# Shaping a nanobody against a DUF4936 protein

The surface this nanobody covers is mostly helical and is formed by two separate stretches of the target chain, a DUF4936 domain-containing protein from Betaproteobacteria.

Target sequence: MLLNFYIYYRVAPTEAARMRAVVDAVQSALRRDTGIQGRLLRRDDDPSTWMEIYEGVTDPPRFEAALERLLAQHGFDGCLAADARRHTERFTLF

Starting nanobody: QVQLQESGGGLVQAGGSLRLSCAASGSISSDNIMGWYRQAPGKQREFVAISYDGKTLYAGSVKGRFTISRDNAKNTVYLQMNSLEPEDTAVYYCNVLKGRGDYWGQGTQVTVSA

Computed backbone of the complex, before any changes:
Amino acid sequence: MLLNFYIYYRVAPTEAARMRAVVDAVQSALRRDTGIQGRLLRRDDDPSTWMEIYEGVTDPPRFEAALERLLAQHGFDGCLAADARRHTERFTLF
Amino acid sequence: QVQLQESGGGLVQAGGSLRLSCAASGSISSDNIMGWYRQAPGKQREFVAISYDGKTLYAGSVKGRFTISRDNAKNTVYLQMNSLEPEDTAVYYCNVLKGRGDYWGQGTQVTVSA
Repeated sequence: MLLNFYIYYRVAPTEAARMRAVVDAVQSALRRDTGIQGRLLRRDDDPSTWMEIYEGVTDPPRFEAALERLLAQHGFDGCLAADARRHTERFTLF
Repeated sequence: QVQLQESGGGLVQAGGSLRLSCAASGSISSDNIMGWYRQAPGKQREFVAISYDGKTLYAGSVKGRFTISRDNAKNTVYLQMNSLEPEDTAVYYCNVLKGRGDYWGQGTQVTVSA
């Protein structure tokens, strides 16, 4: 059974370049550590809303721990807009 | 803790060049994201260039004219600024992201005269 992660949050325009670099570095490290290639999308009609997608995760607790550690290491929280939250939605194929 | 010190700013004529340096003190690894931002009077601080994970990213307004480089042995990041324009006039800030820390230097003034 595979779990798919759809993660979204708001990014202030002044932080966008820095956040893109953070997420790219995190996703590169995740691919090396777990084999999971993430994607980064931006809402077409609201470019301040970003979505990370991670699909085919076979060990969700280990994957989530790795992701959390890498986000902290790369300074993700410092790049979020004030009062913004990182929202995680988990889906399985049915 | 990380402390950042920018240098290399000054007054230059349009079309000229400057090289900014940012020396980091404290514990910094090659994996830490380092970059340059600038702020002109009355404007928001804006992104200029970032070095991360062996990659570089530039603001569109400086691409092709500015080059970020990094000397990991010296914990120093550089910004080579060529073909300077009056619109490049600003205080330039160095930035490092490390762990949960977001570290900024005090800035160095760059003034480009017409």

Numbering runs sequentially along each chain rather than following an antibody scheme. All structures and outcomes here are computed, and none has been tested experimentally.

At the start, the binder's Ile33, Tyr37, Phe47, Ile50, Tyr52 and Leu57 lie against the target helix running from Ala17 to Asp24. Its Tyr52 and Lys55 engage target Asp24, while its Asn95 and Asp102 engage target Arg18. Each mutant is built from the best design so far and compared with it.

## Asp31 to Ser

If we change Asp31 to Ser, do we lose predicted affinity? Yes, it falls. In CDR1, Asp31 only grazes target His74, yet the serine mutant has no reliable pose. The longer, charged side chain may help in a way this light contact does not reveal.

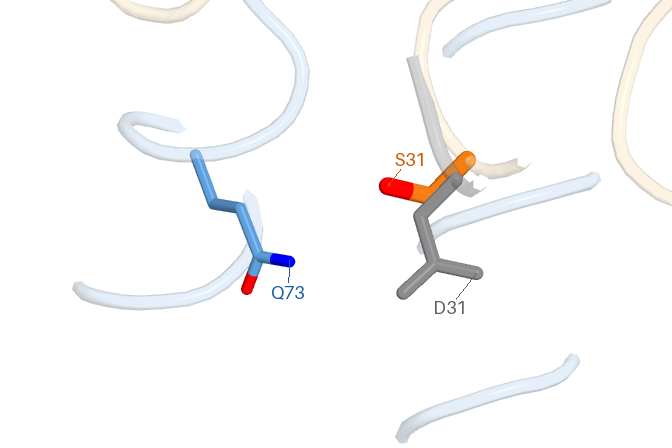
Asp31 to Ser near target Gln73, with the old side chain gray, the new one orange and target residues blue. These views use one predicted model apiece and draw its polar contacts as dashes; only those that persist from model to model count as bonds in the text.

## Leu97 to Gly

How does the Leu97 to Gly mutant fare? It is predicted to bind worse. This CDR3 leucine brushes target Arg18, Val22, His74 and Cys79, and without it the complex is uncertain. Glycine probably leaves a partly nonpolar space empty and loosens the loop.

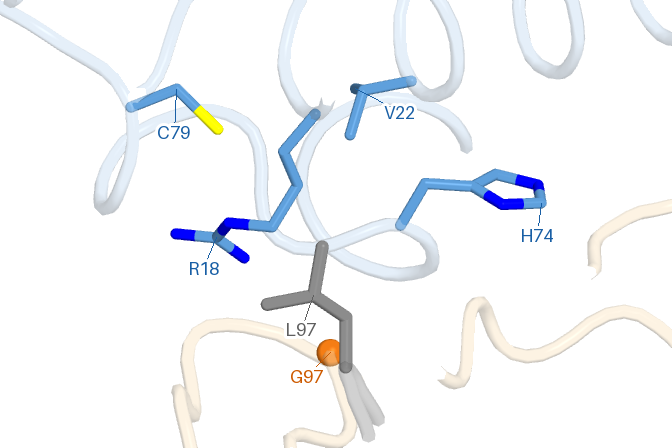
Leu97 to Gly beside target Arg18, Val22, His74 and Cys79.

## Leu97 to Arg and Gly99 to Ala

Does changing Leu97 to Arg and Gly99 to Ala compromise predicted binding? Yes, it does. The backbone of binder Gly99 hydrogen-bonds to the backbone of target Gln73 and Gly75, and the mutant cannot be placed with confidence. Alanine could strain that arrangement, or the new arginine could be repelled by target Arg18.

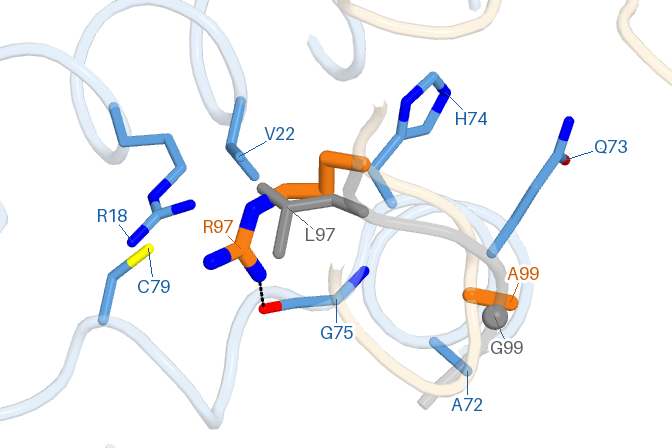
Leu97 to Arg and Gly99 to Ala, with target Arg18, Val22, Gln73 and Gly75.

## Arg100 to Tyr

Is the Arg100 to Tyr mutant worth making for tighter binding? No, it is expected to bind worse. Arg100 in CDR3 has only a glancing contact with target Ala72, too little to explain why tyrosine leaves the pose unresolved.

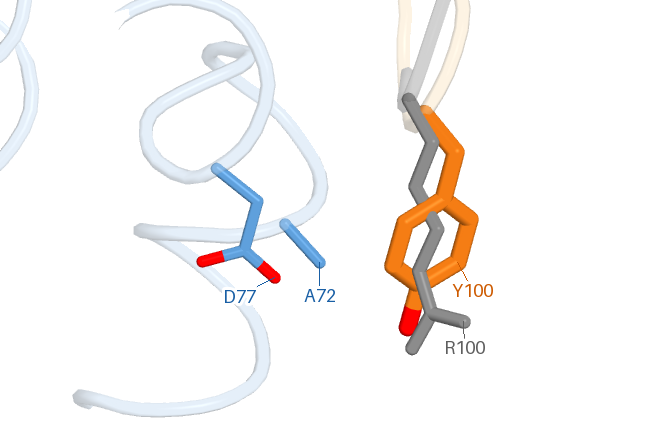
Arg100 to Tyr near target Ala72 and Asp77.

## Lys55 to His and Leu57 to Trp

With Lys55 to His and Leu57 to Trp, does the binder attach better? No, it is modelled to attach far less well. In CDR2, Lys55 forms a salt bridge with target Asp24 and Leu57 rests on target Ala17. No dependable pose remains. Histidine is short and mostly neutral, while tryptophan may crowd the helix, so either could be responsible.

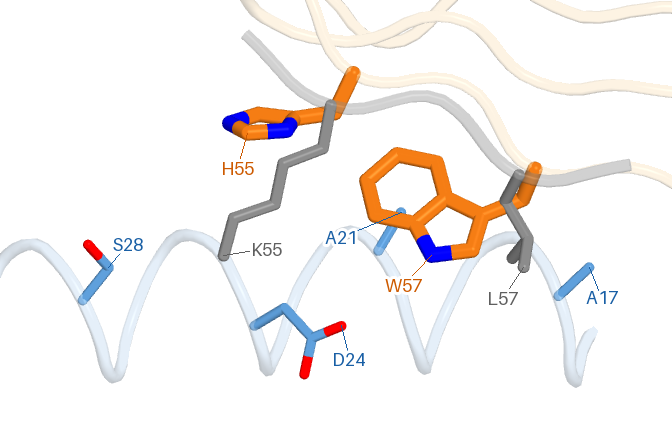
Lys55 to His and Leu57 to Trp, with target Ala17, Ala21, Asp24 and Ser28.

## Lys98 to Gln and Asp102 to Tyr

What happens to binding with Lys98 to Gln and Asp102 to Tyr? It is predicted to go down. Binder Lys98 has no lasting target contact, whereas Asp102 pairs with target Arg18. Tyrosine brings bulk in place of that charge, but the mutant's placement is too doubtful to show which replacement matters.

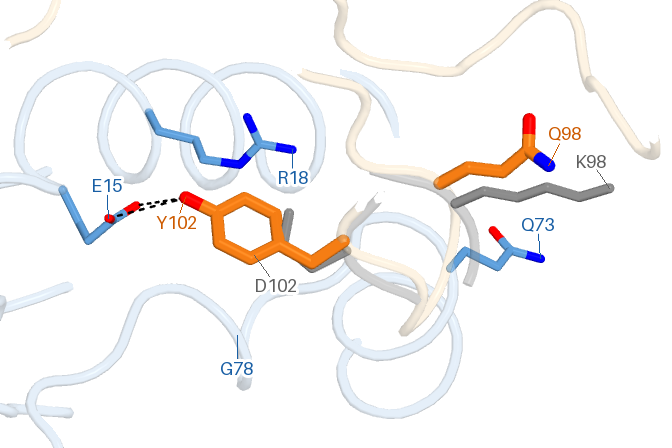
Lys98 to Gln and Asp102 to Tyr, with target Glu15, Arg18, Gln73 and Gly78.

## Asp53 to Thr and Leu97 to Lys

If we change Asp53 to Thr and Leu97 to Lys, do we lose affinity? Yes, computed affinity falls. Asp53 in CDR2 skims target Ala25, Ser28 and Arg32, and the mutant finds no convincing pose. Threonine may forfeit a weak attraction to Arg32, and lysine puts a positive charge near target Arg18 and nonpolar Val22.

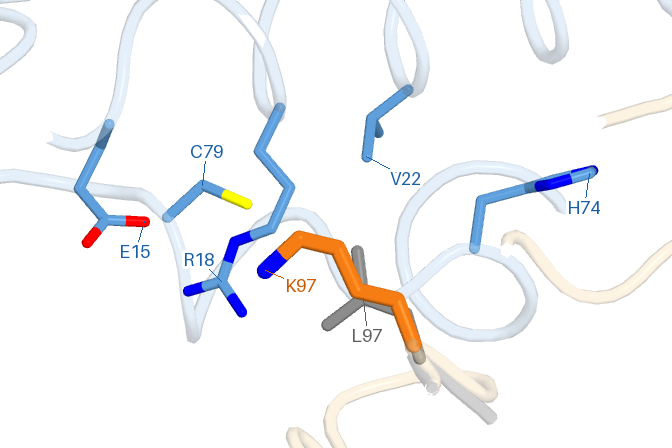
Leu97 to Lys, with the mutant overlaid on the earlier pose beside target Arg18, Val22, His74 and Cys79.

## Asp53 to Tyr and Asp102 to Leu

How does the mutant with Asp53 to Tyr and Asp102 to Leu compare? It fares worse in the prediction, with no clear docking arrangement. Both binder aspartates sit near target arginines, Arg32 and Arg18 respectively. Larger, uncharged residues may fit poorly there, though their effects cannot be separated.

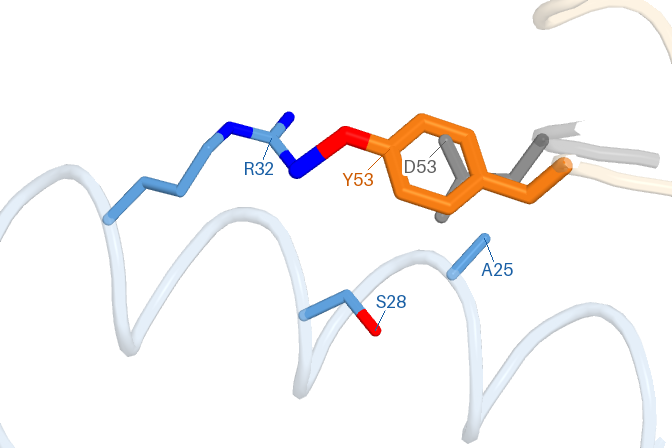
Asp53 to Tyr beside target Ala25, Ser28 and Arg32.

## Asp31 to Leu and Leu97 to Gln

Does changing Asp31 to Leu and Leu97 to Gln compromise predicted binding? Yes, severely. Both original residues lightly touch target His74, and the mutant has no trustworthy pose. Losing the charge at 31 and putting a polar amide near target Val22 may both contribute.

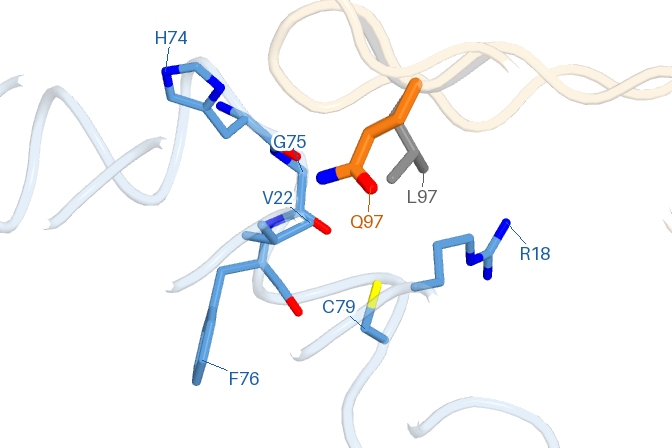
Leu97 to Gln, with the mutant overlaid on the earlier pose beside target Arg18, Val22, His74 and Cys79.

## Leu57 to Asp and Leu97 to Tyr

Is the mutant with Leu57 to Asp and Leu97 to Tyr worth making? Likely yes, since predicted binding improves. Where leucine only brushed the target, Tyr97 packs against Arg18, Val22, Gly75 and Cys79 and hydrogen-bonds to the Gly75 backbone. Asp57 gives up the contact with target Ala17. The ring's fuller fit is the likelier cause, although neither replacement is tested alone. Both are carried forward.

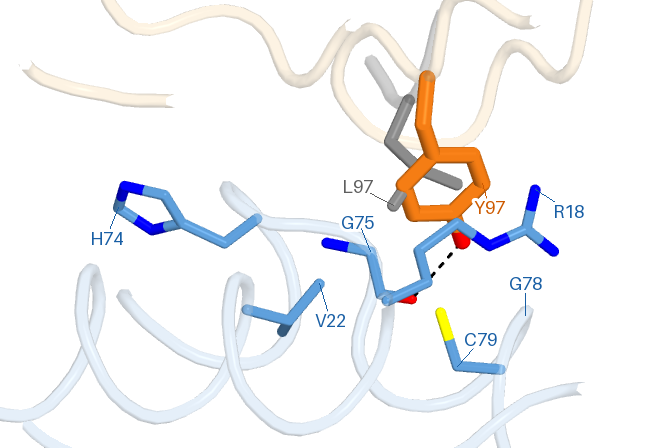
Leu57 to Asp is outside this close-up of Leu97 to Tyr among target Arg18, Val22, Gly75 and Cys79.

## Lys98 to Gly and Arg100 to Lys

After Lys98 to Gly and Arg100 to Lys, does the binder attach better? Yes, far better in the model. Gly98 now grazes target Gln73, His74 and Gly75, while Lys100 loses arginine's light touch on Ala72. Binder Asp31 gains a hydrogen bond to target Gln73, the Gly99 backbone forms one with that residue's backbone, and Ile50 slips off target Ala17. Glycine may let CDR3 settle closer, but the gain belongs to the pair, and both are kept.

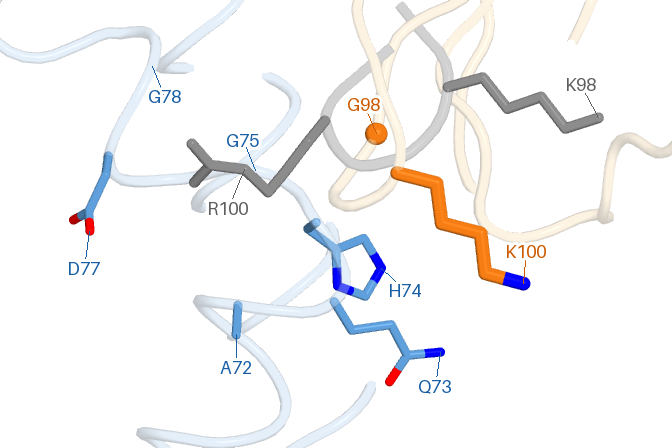
Lys98 to Gly and Arg100 to Lys, with target Ala72, Gln73, His74 and Gly75.

## Ile33 to Phe

What happens to binding with Ile33 to Phe? It is expected to go up. In CDR1, Phe33 keeps isoleucine's packing against target Ala21 and Val22 and also reaches Ala25 and His74. The larger ring appears to bridge the two stretches of the target. This mutant becomes the best design so far.

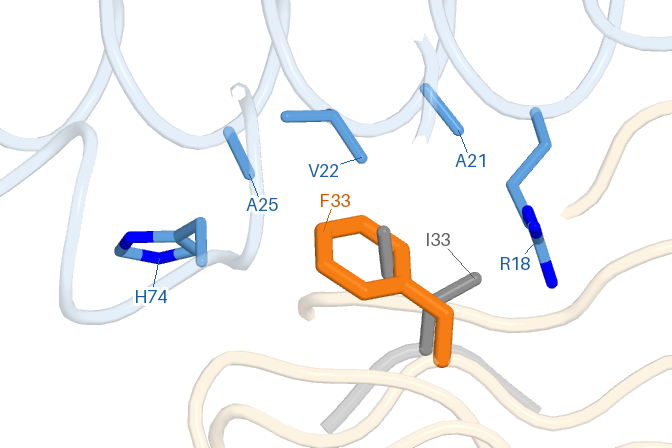
Ile33 to Phe against target Ala21, Val22, Ala25 and His74.

## Lys55 to Arg

If we change Lys55 to Arg, do we lose affinity? No, predicted affinity holds about level. By now the lysine both pairs with target Asp24 and hydrogen-bonds to Ser28, and arginine does the same. Either long, positive side chain seems adequate, and Lys55 stays.

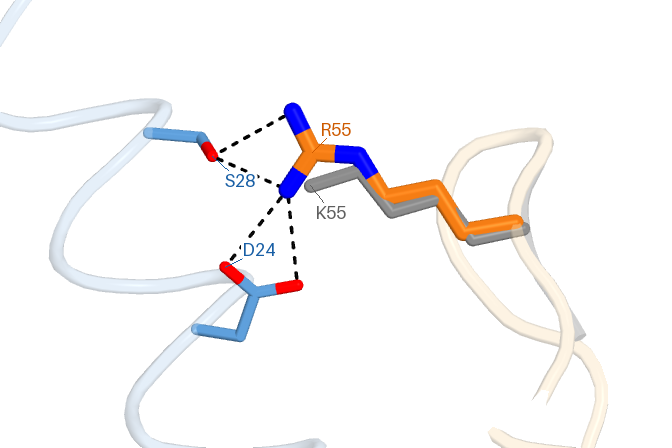
Lys55 to Arg beside target Asp24 and Ser28.

## Phe33 to Arg and Ile50 to Pro

How does the mutant with Phe33 to Arg and Ile50 to Pro fare? Far worse, by prediction. Binder Phe33 and Ile50 together cover target Ala21 and its neighbours, and replacing them leaves the pose undetermined. Arginine would bring charge onto a largely nonpolar patch, while proline could distort the strand leading into CDR2.

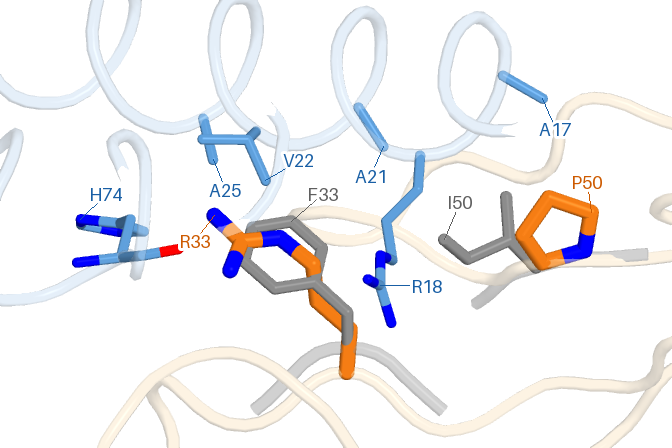
Phe33 to Arg and Ile50 to Pro, overlaid on the earlier pose with target Arg18, Ala21, Val22 and His74.

## Ile50 to Glu

Does Ile50 to Glu compromise predicted binding? Yes, greatly. The isoleucine packs against target Arg18 and Ala21, and glutamate yields no credible complex. An acid might seem a good partner for arginine, but this spot apparently needs nonpolar packing, and burying a charge is costly.

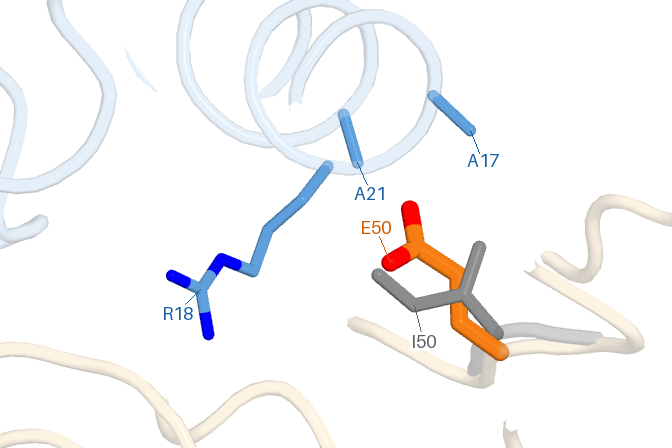
Ile50 to Glu beside target Ala17, Arg18 and Ala21.

## Asp102 to Ser

Is the Asp102 to Ser mutant worth making for tighter binding? Probably not, as predicted binding looks unchanged. The salt bridge with target Arg18 dwindles to a faint touch, so it seems dispensable in this design. The earlier losses with Tyr or Leu here may therefore reflect bulk, the accompanying replacements or the different background. Asp102 stays.

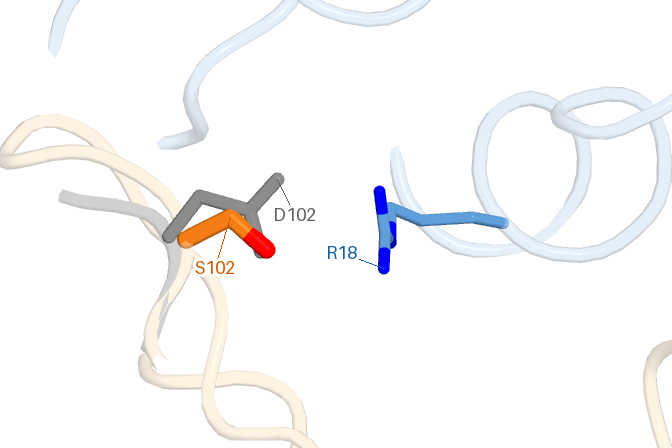
Asp102 to Ser beside target Arg18.

## What the target wants

The best design overall carries Ile33 to Phe, Leu57 to Asp, Leu97 to Tyr, Lys98 to Gly and Arg100 to Lys. It is predicted to bind far better than the starting nanobody, with a confidently modelled interface.

Final nanobody: QVQLQESGGGLVQAGGSLRLSCAASGSISSDNFMGWYRQAPGKQREFVAISYDGKTDYAGSVKGRFTISRDNAKNTVYLQMNSLEPEDTAVYYCNVYGGKGDYWGQGTQVTVSA

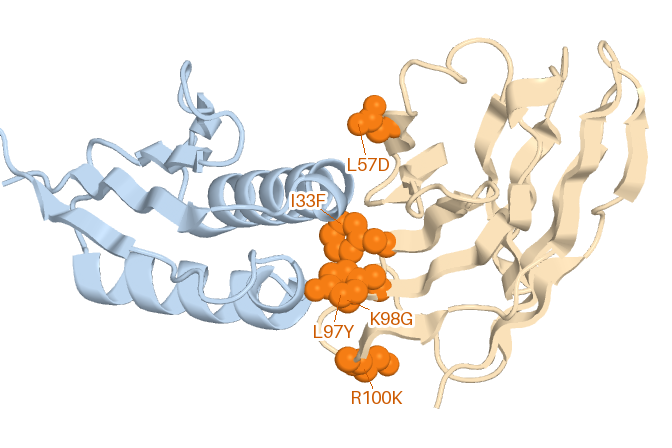
The whole final complex, with the target pale blue, the binder pale orange and side chains that differ from the start as orange spheres.

The predictions favor aromatic rings at binder positions 33 and 97 and nonpolar isoleucine at 50, covering target Arg18, Ala21 and Val22 and reaching toward His74 and Cys79. Binder Phe47 and Tyr52 extend the packing along the helix. They also favor Gly98 together with Lys100, in a loop where Gly99 bonds to the target backbone.

Among the polar contacts, the models support Asp31 facing target Gln73, Lys or Arg at 55 facing Asp24, and Asn95 facing Arg18. Position 102 accepts Asp or Ser.

The predictions argue against Glu at 50, Gly at 97, Ser at 31 and Tyr at 100. Charge at 33, Arg, Lys or Gln at 97, proline at 50 and bulky residues at 53, 57 or 102 also look unfavorable, though each appears only alongside another replacement.